# Minibinder mutations against a Schistosoma Vps16_C protein

The target is a Vps16_C domain-containing protein from Schistosoma, possibly a single domain of it.

Target sequence: MYRACLFTANIARKSLLSESSVNQPAEDNYLSVIKLVATNLLSNGKINDGIGLLCLIGLQVDACRYLESFDRWDRSVWLAKCTLSIEEHDKVMRRWASYLASSQVNRKDLAILIYVYLEDHSNVLKLLFNLKQYQLAARYLEACRELSLLNTTKETGKYFVFFVLINWDYYYSLSYRDFV

Starting binder: MSELMREIYDFFKENAGEEFAENYYNMLPDEDEESFMKKSRLLVFLYNEEYAEELFDKYDKMS

Predicted complex (target, then binder):
């Protein structure tokens, strides 16, 4: 079905462009019609057909946003990884992490998984601090130091200073253990 | 590698839940070995520091 949709849309596009190459409004109408049909398919629960149609006309970024609005993050991430740049895939992943970390969804554990995947240690620490999980933040910093993963940045440095001030006994204990 | 990945998956399934373990399994195995190891170590360490040290020390000695 997806392949048949691709062939049909390619034929229609080529026919339209070949007849109306000097008429840009006709091309805009063609793309607007295809997008409208895809949106109707999505609204009727025919997700694969609608997404396939959007991909055919090069609207993969829009297809990802529609998949996200239908709570199909798994498919949006897959589509972005397979058909879009690394930067666009990162944007999808960051939207997913933000959605998961929101107070409505409150799956900050899954958001941390995504940020570790992205190597965004600052956002991991930010989430742990917002959760008041200062012991875990210290453990995460220690692990990052052992793996030589931290570039000394102003942003991670501020969380380090703040953590030390709040959890002096724990951090002091870790420092002593590391030197013994 | 596949033995280590299964052990970590089972750990997350028991300690973080099935959804977390499934997402871990789907995201990290596509990484190269170096990236997989550092990210996996960070995640396991967040849940159990002693287990993380024992598990990854064992793997390091086997390599």
């Amino acid at each position: 079905m997806y392949r048949a949709c691709l062939f049909t849309a390619n034929i229609a596009r080529k026919s339209l462009l070949s007849e109306s190459s000097v008429n840009q409004p006709a091309e805009d109408n063609y793309l607007s019609v295809i997008k409208l049909v895809a949106t109707n398919l999505l609204s009727n629960g025919k997700i694969n057909d609608g997404i396939g149609l959007l991909c055919l006309i090069g609207l993969q970024v829009d297809a990802c946003r529609y998949l996200e609005s239908f709570d199909r993050w798994d498919r949006s991430v897959w589509l972005a990884k397979c058909t879009l740049s690394i930067e666009e895939h990162d944007k999808v992943m960051r939207r997913w992490a933000s959605y998961l970390a929101s107070s409505q969804v409150n799956r900050k554990d899954l958001a941390i998984l995504i940020y570790v995947y992205l190597e965004d240690h600052s956002n991991v620490l930010k989430l742990l601090f917002n959760l008041k999980q200062y012991q875990l933040a210290a453990r995460y910093l220690e692990a990052c130091r052992e793996l030589s993963l931290l570039n000394t940045t102003k942003e991670t440095g501020k969380y380090f200073v703040f953590f030390v001030l709040i959890n002096w006994d724990y951090y002091y204990s870790l420092s002593y253990r590391d030197f013994v | 590698m596949s033995e280590l990945m299964r052990e970590i998956y089972d750990f997350f399934k028991e300690n973080a839940g099935e959804e977390f373990a499934e997402n871990y399994y789907n995201m990290l195995p596509d990484e190269d070995e170096e990236s997989f190891m550092k990210k996996s170590r960070l995640l396991v360490f967040l849940y159990n520091e002693e287990y993380a040290e024992e598990l990854f020390d064992k793997y390091d000695k086997m390599s």

All structures and outcomes here are computed predictions, and none comes from an assay.

## Step 1: L42A and E49A

In the starting binder, the first parent, L42 on helix 3 rests against target Y140, A143, C144, L147 and L149, while E49 on helix 4 grazes target R139. The double alanine variant shows far poorer predicted binding. It has no reliable docked position. Losing leucine's nonpolar bulk is the likelier cause, though the mutations are not tested separately.

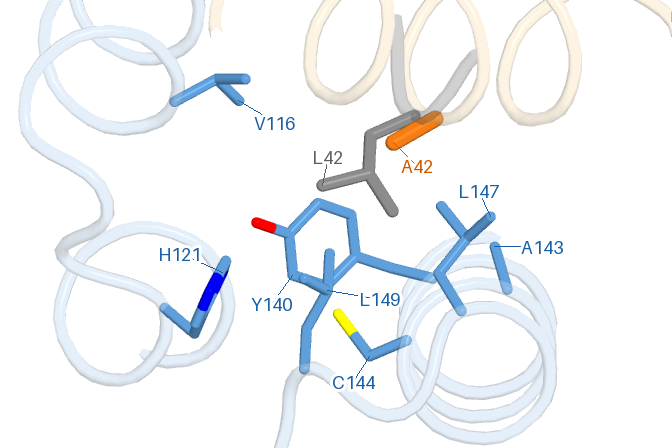
L42A laid onto the parent's pose near target Y140, A143 and L147, with the old side chain gray, the new one orange and target residues blue. Dashes in these pictures mark polar contacts in a single prediction; the text counts only contacts that most of the models share.

## Step 2: L43Y

Binder L43, on helix 3, touches target L113 and V116. L43Y, compared with the parent, is predicted to reduce affinity sharply. The binder cannot be placed with confidence, perhaps because a large ring with a polar tip fits this aliphatic patch poorly.

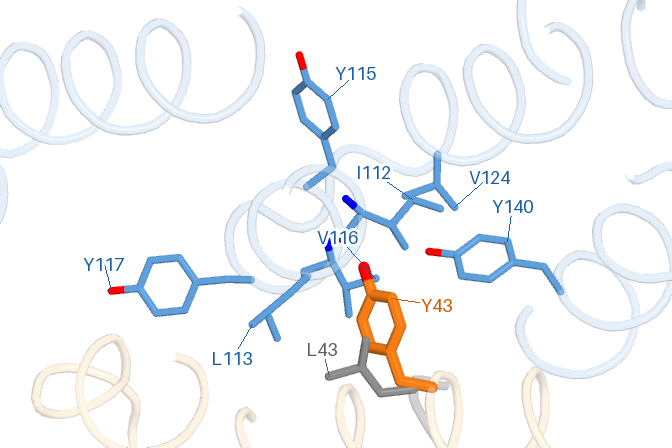
L43Y laid onto the parent's pose near target L113, V116 and Y117.

## Step 3: L43I and E49Q

These mutations replace the leucine against target L113 and V116 and the glutamate near target R139. With both, the binder likely ranks far below the parent. Yet I43 keeps the same partners, Q49 hydrogen-bonds to R139, and binder L46 reaches target L128. The contacts do not explain the drop.

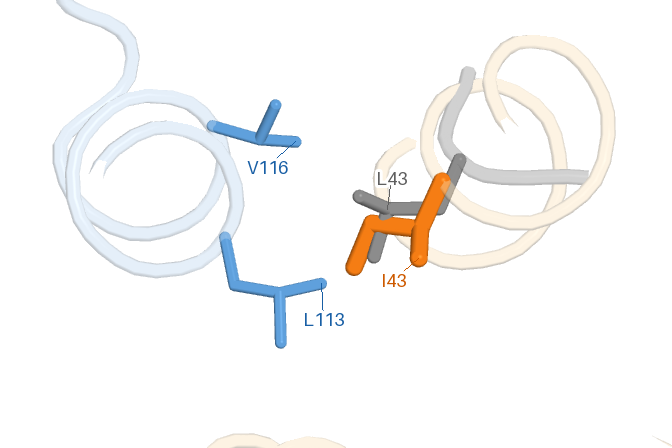
L43I with target L113 and V116.

## Step 4: E31R and L42V

E31, in a binder loop, lies against target Y117 and hydrogen-bonds to it. L42 occupies the patch between target Y140 and L149. The variant shows much poorer predicted binding, and its placement is uncertain. Valine may be too short to span the patch, although the charge reversal at 31 could also contribute.

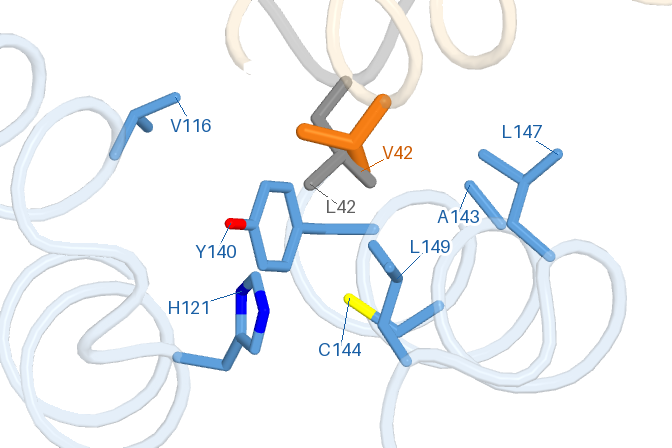
L42V with target Y140, A143, C144, L147 and L149.

## Step 5: L46K

Binder L46, on helix 3, leans on target Y140. L46K is predicted to reduce affinity greatly relative to the parent. No dependable complex emerges. Lysine plausibly brings a charge into nonpolar surroundings, where shedding its water is costly.

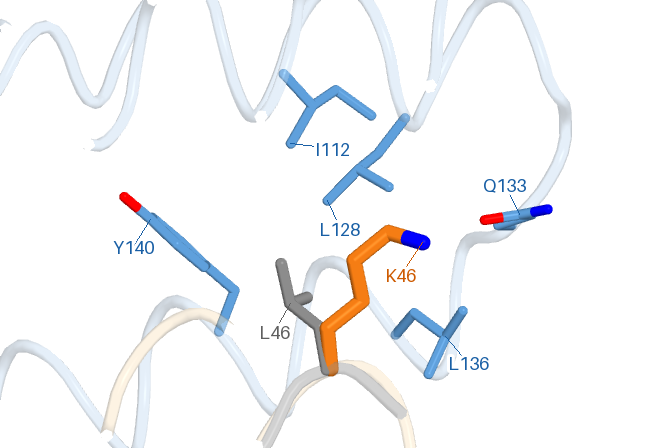
L46K with target I112, L128, L136 and Y140.

## Step 6: M27L and K39E

Binder M27, on helix 2, contacts target M93, L113, I114 and Y117. K39, on helix 3, touches target V116 and Y117, hydrogen-bonds to the Y117 backbone and forms a salt bridge with target E119. With both replaced, the binder likely ranks far below the parent. The docking is unreliable. K39E is the natural suspect, since it would turn attraction to E119 into repulsion, but it is not isolated.

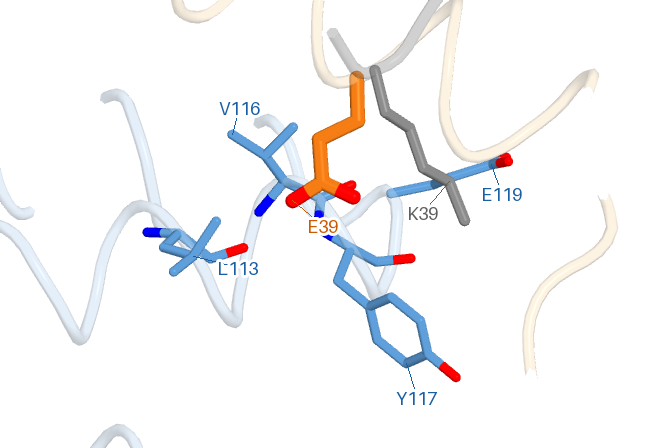
K39E laid onto the parent's pose near target V116, Y117 and E119.

## Step 7: L28F

Binder L28, on helix 2, only brushes target Y117. The L28F variant shows better predicted binding and becomes the parent. F28 settles against Y117, and binder Y24 gains target L113, while K39 loses target V116. The larger ring probably closes a gap and covers more of the tyrosine.

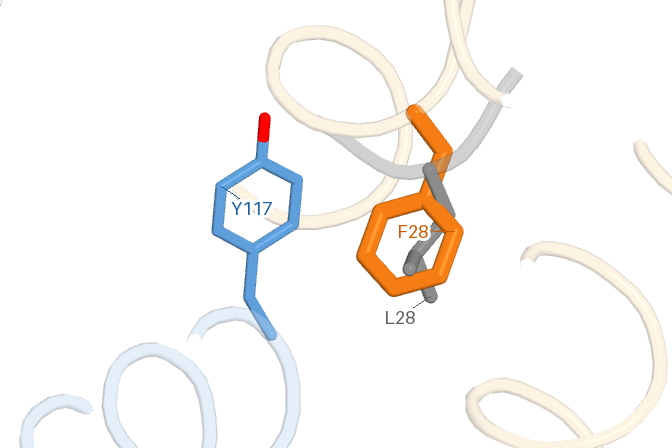
L28F with target Y117.

## Step 8: M27F and L46A

In this parent, M27 touches target L113, I114 and Y117, and L46 touches target L136 and Y140. The pair is predicted to reduce affinity substantially and is discarded. F27 trades Y117 for target W96, and A46 trades L136 for target R139. Binder L42 and Y47 gain target H121 and L136, respectively, but D30 loses its salt bridge to target K81, and K38 leaves target L149. Adding bulk at one site and removing it at another may shift the whole binder.

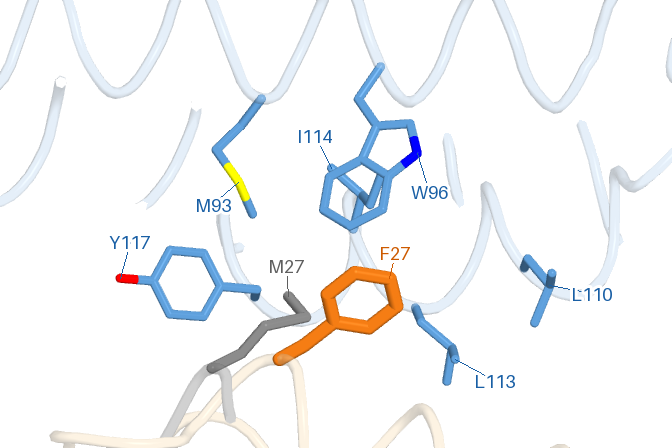
M27F with target W96, L113, I114 and Y117.

## Step 9: L43I and L46M

Binder L43 meets target L113 and V116, and L46 meets target L136 and Y140. With these mutations, the binder likely ranks far below the parent. Its position on the target is unresolved. Both replacements are nonpolar and near leucine in size, so shape may matter here. L43I also appears in step 3, but never alone.

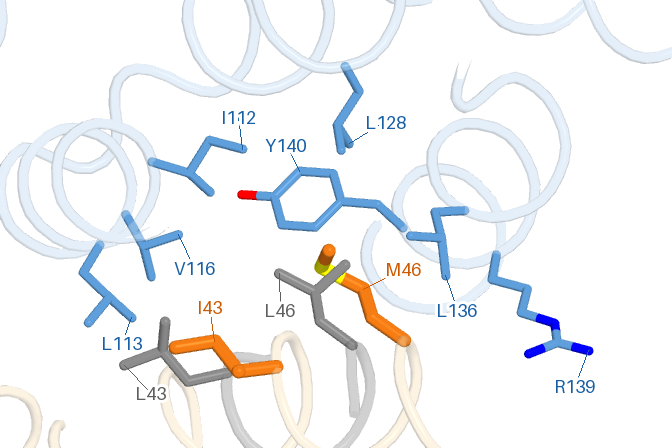
L46M and L43I with target L113, V116, L136 and Y140.

## Step 10: N23I and M27L

On binder helix 2, N23 lies against target W96 and L110, and M27 against target L113, I114 and Y117. The variant shows better predicted binding, and both mutations carry forward. I23 keeps its partners and adds L113, while L27 touches target M93 and Y117. Isoleucine likely suits this greasy surface better than a polar amide, though the credit cannot be divided. M27L's presence here strengthens the suspicion of K39E in step 6.

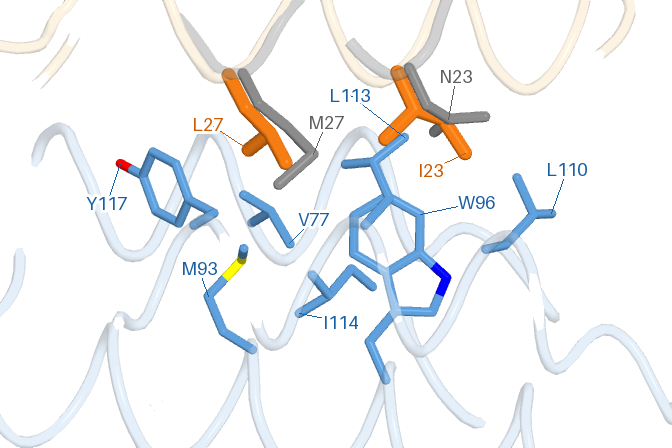
M27L and N23I with target M93, W96, L110, L113 and Y117.

## Step 11: M37R, F45L and E49D

On binder helix 3, M37 has no lasting target contact, and F45 touches target R139 and A143. E49 now forms a salt bridge with R139. Together the mutations are predicted to enhance affinity, giving a new parent. R37 stays off the interface, L45 retains only R139, and D49 lies against R139 while keeping the salt bridge. Shorter side chains may accommodate the arginine better, but no single mutation can be credited.

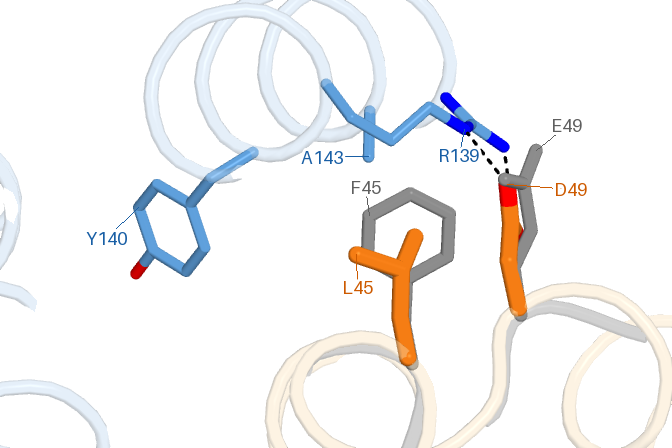
F45L and E49D with target R139, Y140 and A143.

## Step 12: L42Y

Binder L42 still sits among target Y140, A143, C144, L147 and L149. With L42Y, the binder likely ranks below the parent. Tyrosine keeps these partners and adds target H121. Binder K38 gains a salt bridge to target E119 but loses its hydrogen bond to the L147 backbone, R41 loses L147, and L46 loses target L136. The ring seems to displace its neighbors, which, with steps 1 and 4, suggests a leucine-sized site.

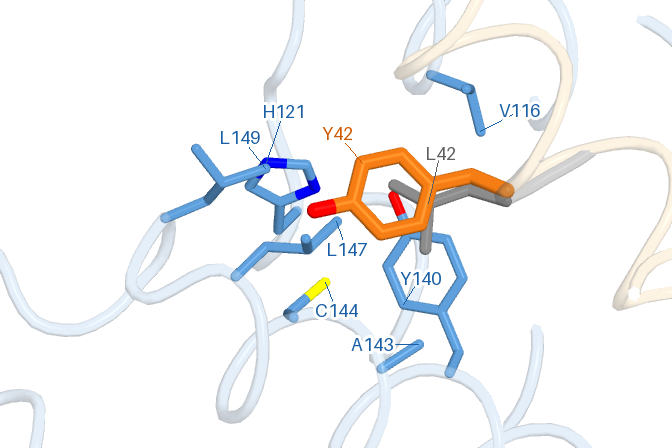
L42Y with target H121, Y140, A143 and L147.

## Step 13: I8V

I8, on binder helix 1, makes no persistent target contact. The I8V variant shows essentially unchanged predicted binding, so the parent stays. Valine is also clear of the target, and trimming a methyl group here probably matters little.

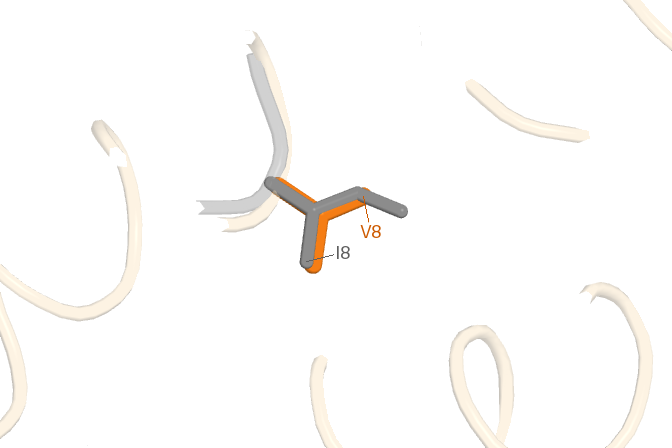
I8V, with no target residue close enough to draw.

## Step 14: F20Y and L43P

F20, on binder helix 2, contacts target D109, L110 and L113, and L43 contacts target L113 and V116. The pair is predicted to reduce affinity and is not kept. Both new residues retain those partners, and binder L27 and L42 gain contacts, but the D30 salt bridge to target K81 and E31's hold on target Y117 disappear. Proline may distort helix 3 and move the preceding loop, though the added hydroxyl at 20 could also matter.

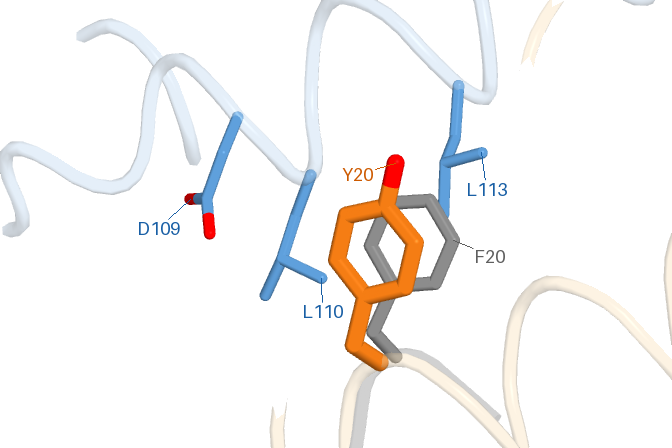
F20Y with target D109, L110 and L113.

## Step 15: L43V, L46F and D49E

Binder L43 touches target L113 and V116, L46 touches target L136 and Y140, and D49 pairs with target R139. With all three mutations, the binder likely ranks alongside the parent, which is retained. V43 and E49 preserve those interactions, F46 additionally reaches target I112, V116 and L128, and binder L42 gains V116. The larger ring may offset the smaller valine, but the added contacts bring no clear predicted benefit.

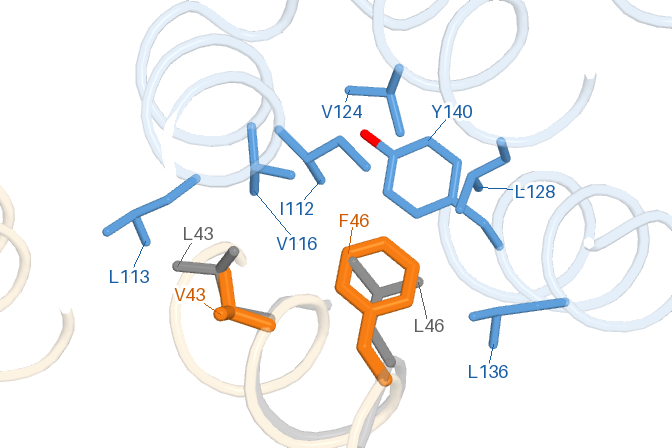
L46F and L43V with target I112, L113, V116, L128, L136 and Y140.

## Step 16: E31L and D49Q

Binder E31 hydrogen-bonds to target Y117, and D49 forms a salt bridge with target R139. The variant shows about the same predicted binding and does not replace the parent. L31 touches Y117 without the hydrogen bond, Q49 hydrogen-bonds to R139, and binder L42 gains target V116. Neither acid appears essential, which points toward L43I as the problem in step 3, albeit in a different parent.

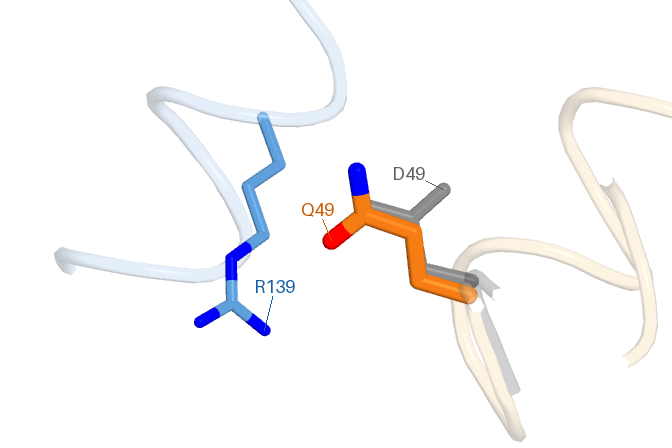
D49Q with target R139.

## Step 17: F20M, I23Y and L43W

Binder F20 touches target D109, L110 and L113, I23 touches target W96, L110 and L113, and L43 touches target L113 and V116. The combination, compared with the parent, is predicted to reduce affinity markedly. M20 swaps D109 for W96, Y23 moves to target V77, M93 and W96, and W43 adds target Y117 and a hydrogen bond to the L113 backbone. Binder E19 loses L110, and E31 loses Y117. The larger rings may force a less favorable seating.

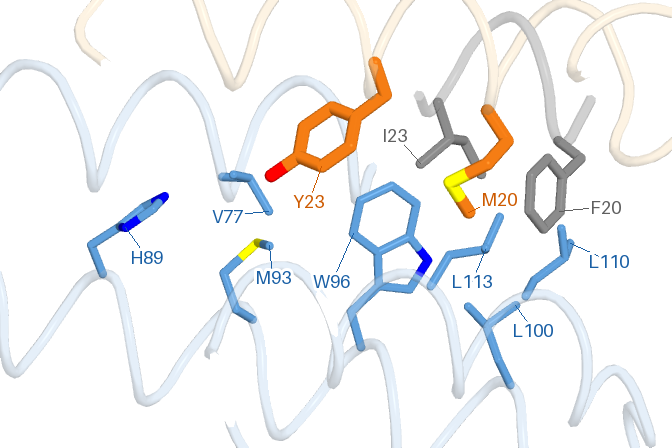
I23Y and F20M with target V77, M93, W96, L110 and L113.

## Final design and target preferences

The best design comes from step 11 and carries N23I, M27L, L28F, M37R, F45L and E49D. Its interface is modelled with confidence, and it is predicted to bind far better than the start.

Final binder: MSELMREIYDFFKENAGEEFAEIYYNLFPDEDEESFRKKSRLLVLLYNDEYAEELFDKYDKMS

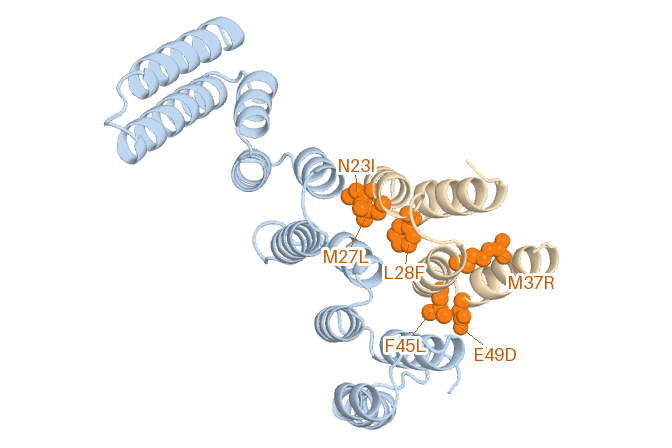
The final complex, with the target pale blue, the binder pale orange and side chains that differ from the start as orange spheres.

The predictions favor a nonpolar interface built on binder helices 2 and 3. On helix 2, F20, I23, Y24 and L27 cover target M93, W96, L110 and L113, and an aromatic at 28 meets target Y117. On helix 3, leucine is favored at 42 for the patch from target Y140 to L149, at 43 for L113 and V116, and at 46 for L136 and Y140. V43 with F46 is tolerated in the one combination tried.

Complementary charges line the rim: binder E19 with target R107, D30 with K81, K39 with E119 and D49 with R139. Position 49 also accepts glutamate or glutamine, and 31 accepts leucine, each alongside other mutations.

The predictions argue against tyrosine at 42 or 43 and lysine at 46. Less certainly, because they come in combinations, they disfavor small residues at 42, isoleucine, proline or tryptophan at 43, alanine or methionine at 46, large rings at 23 or 27, and an acid at 39.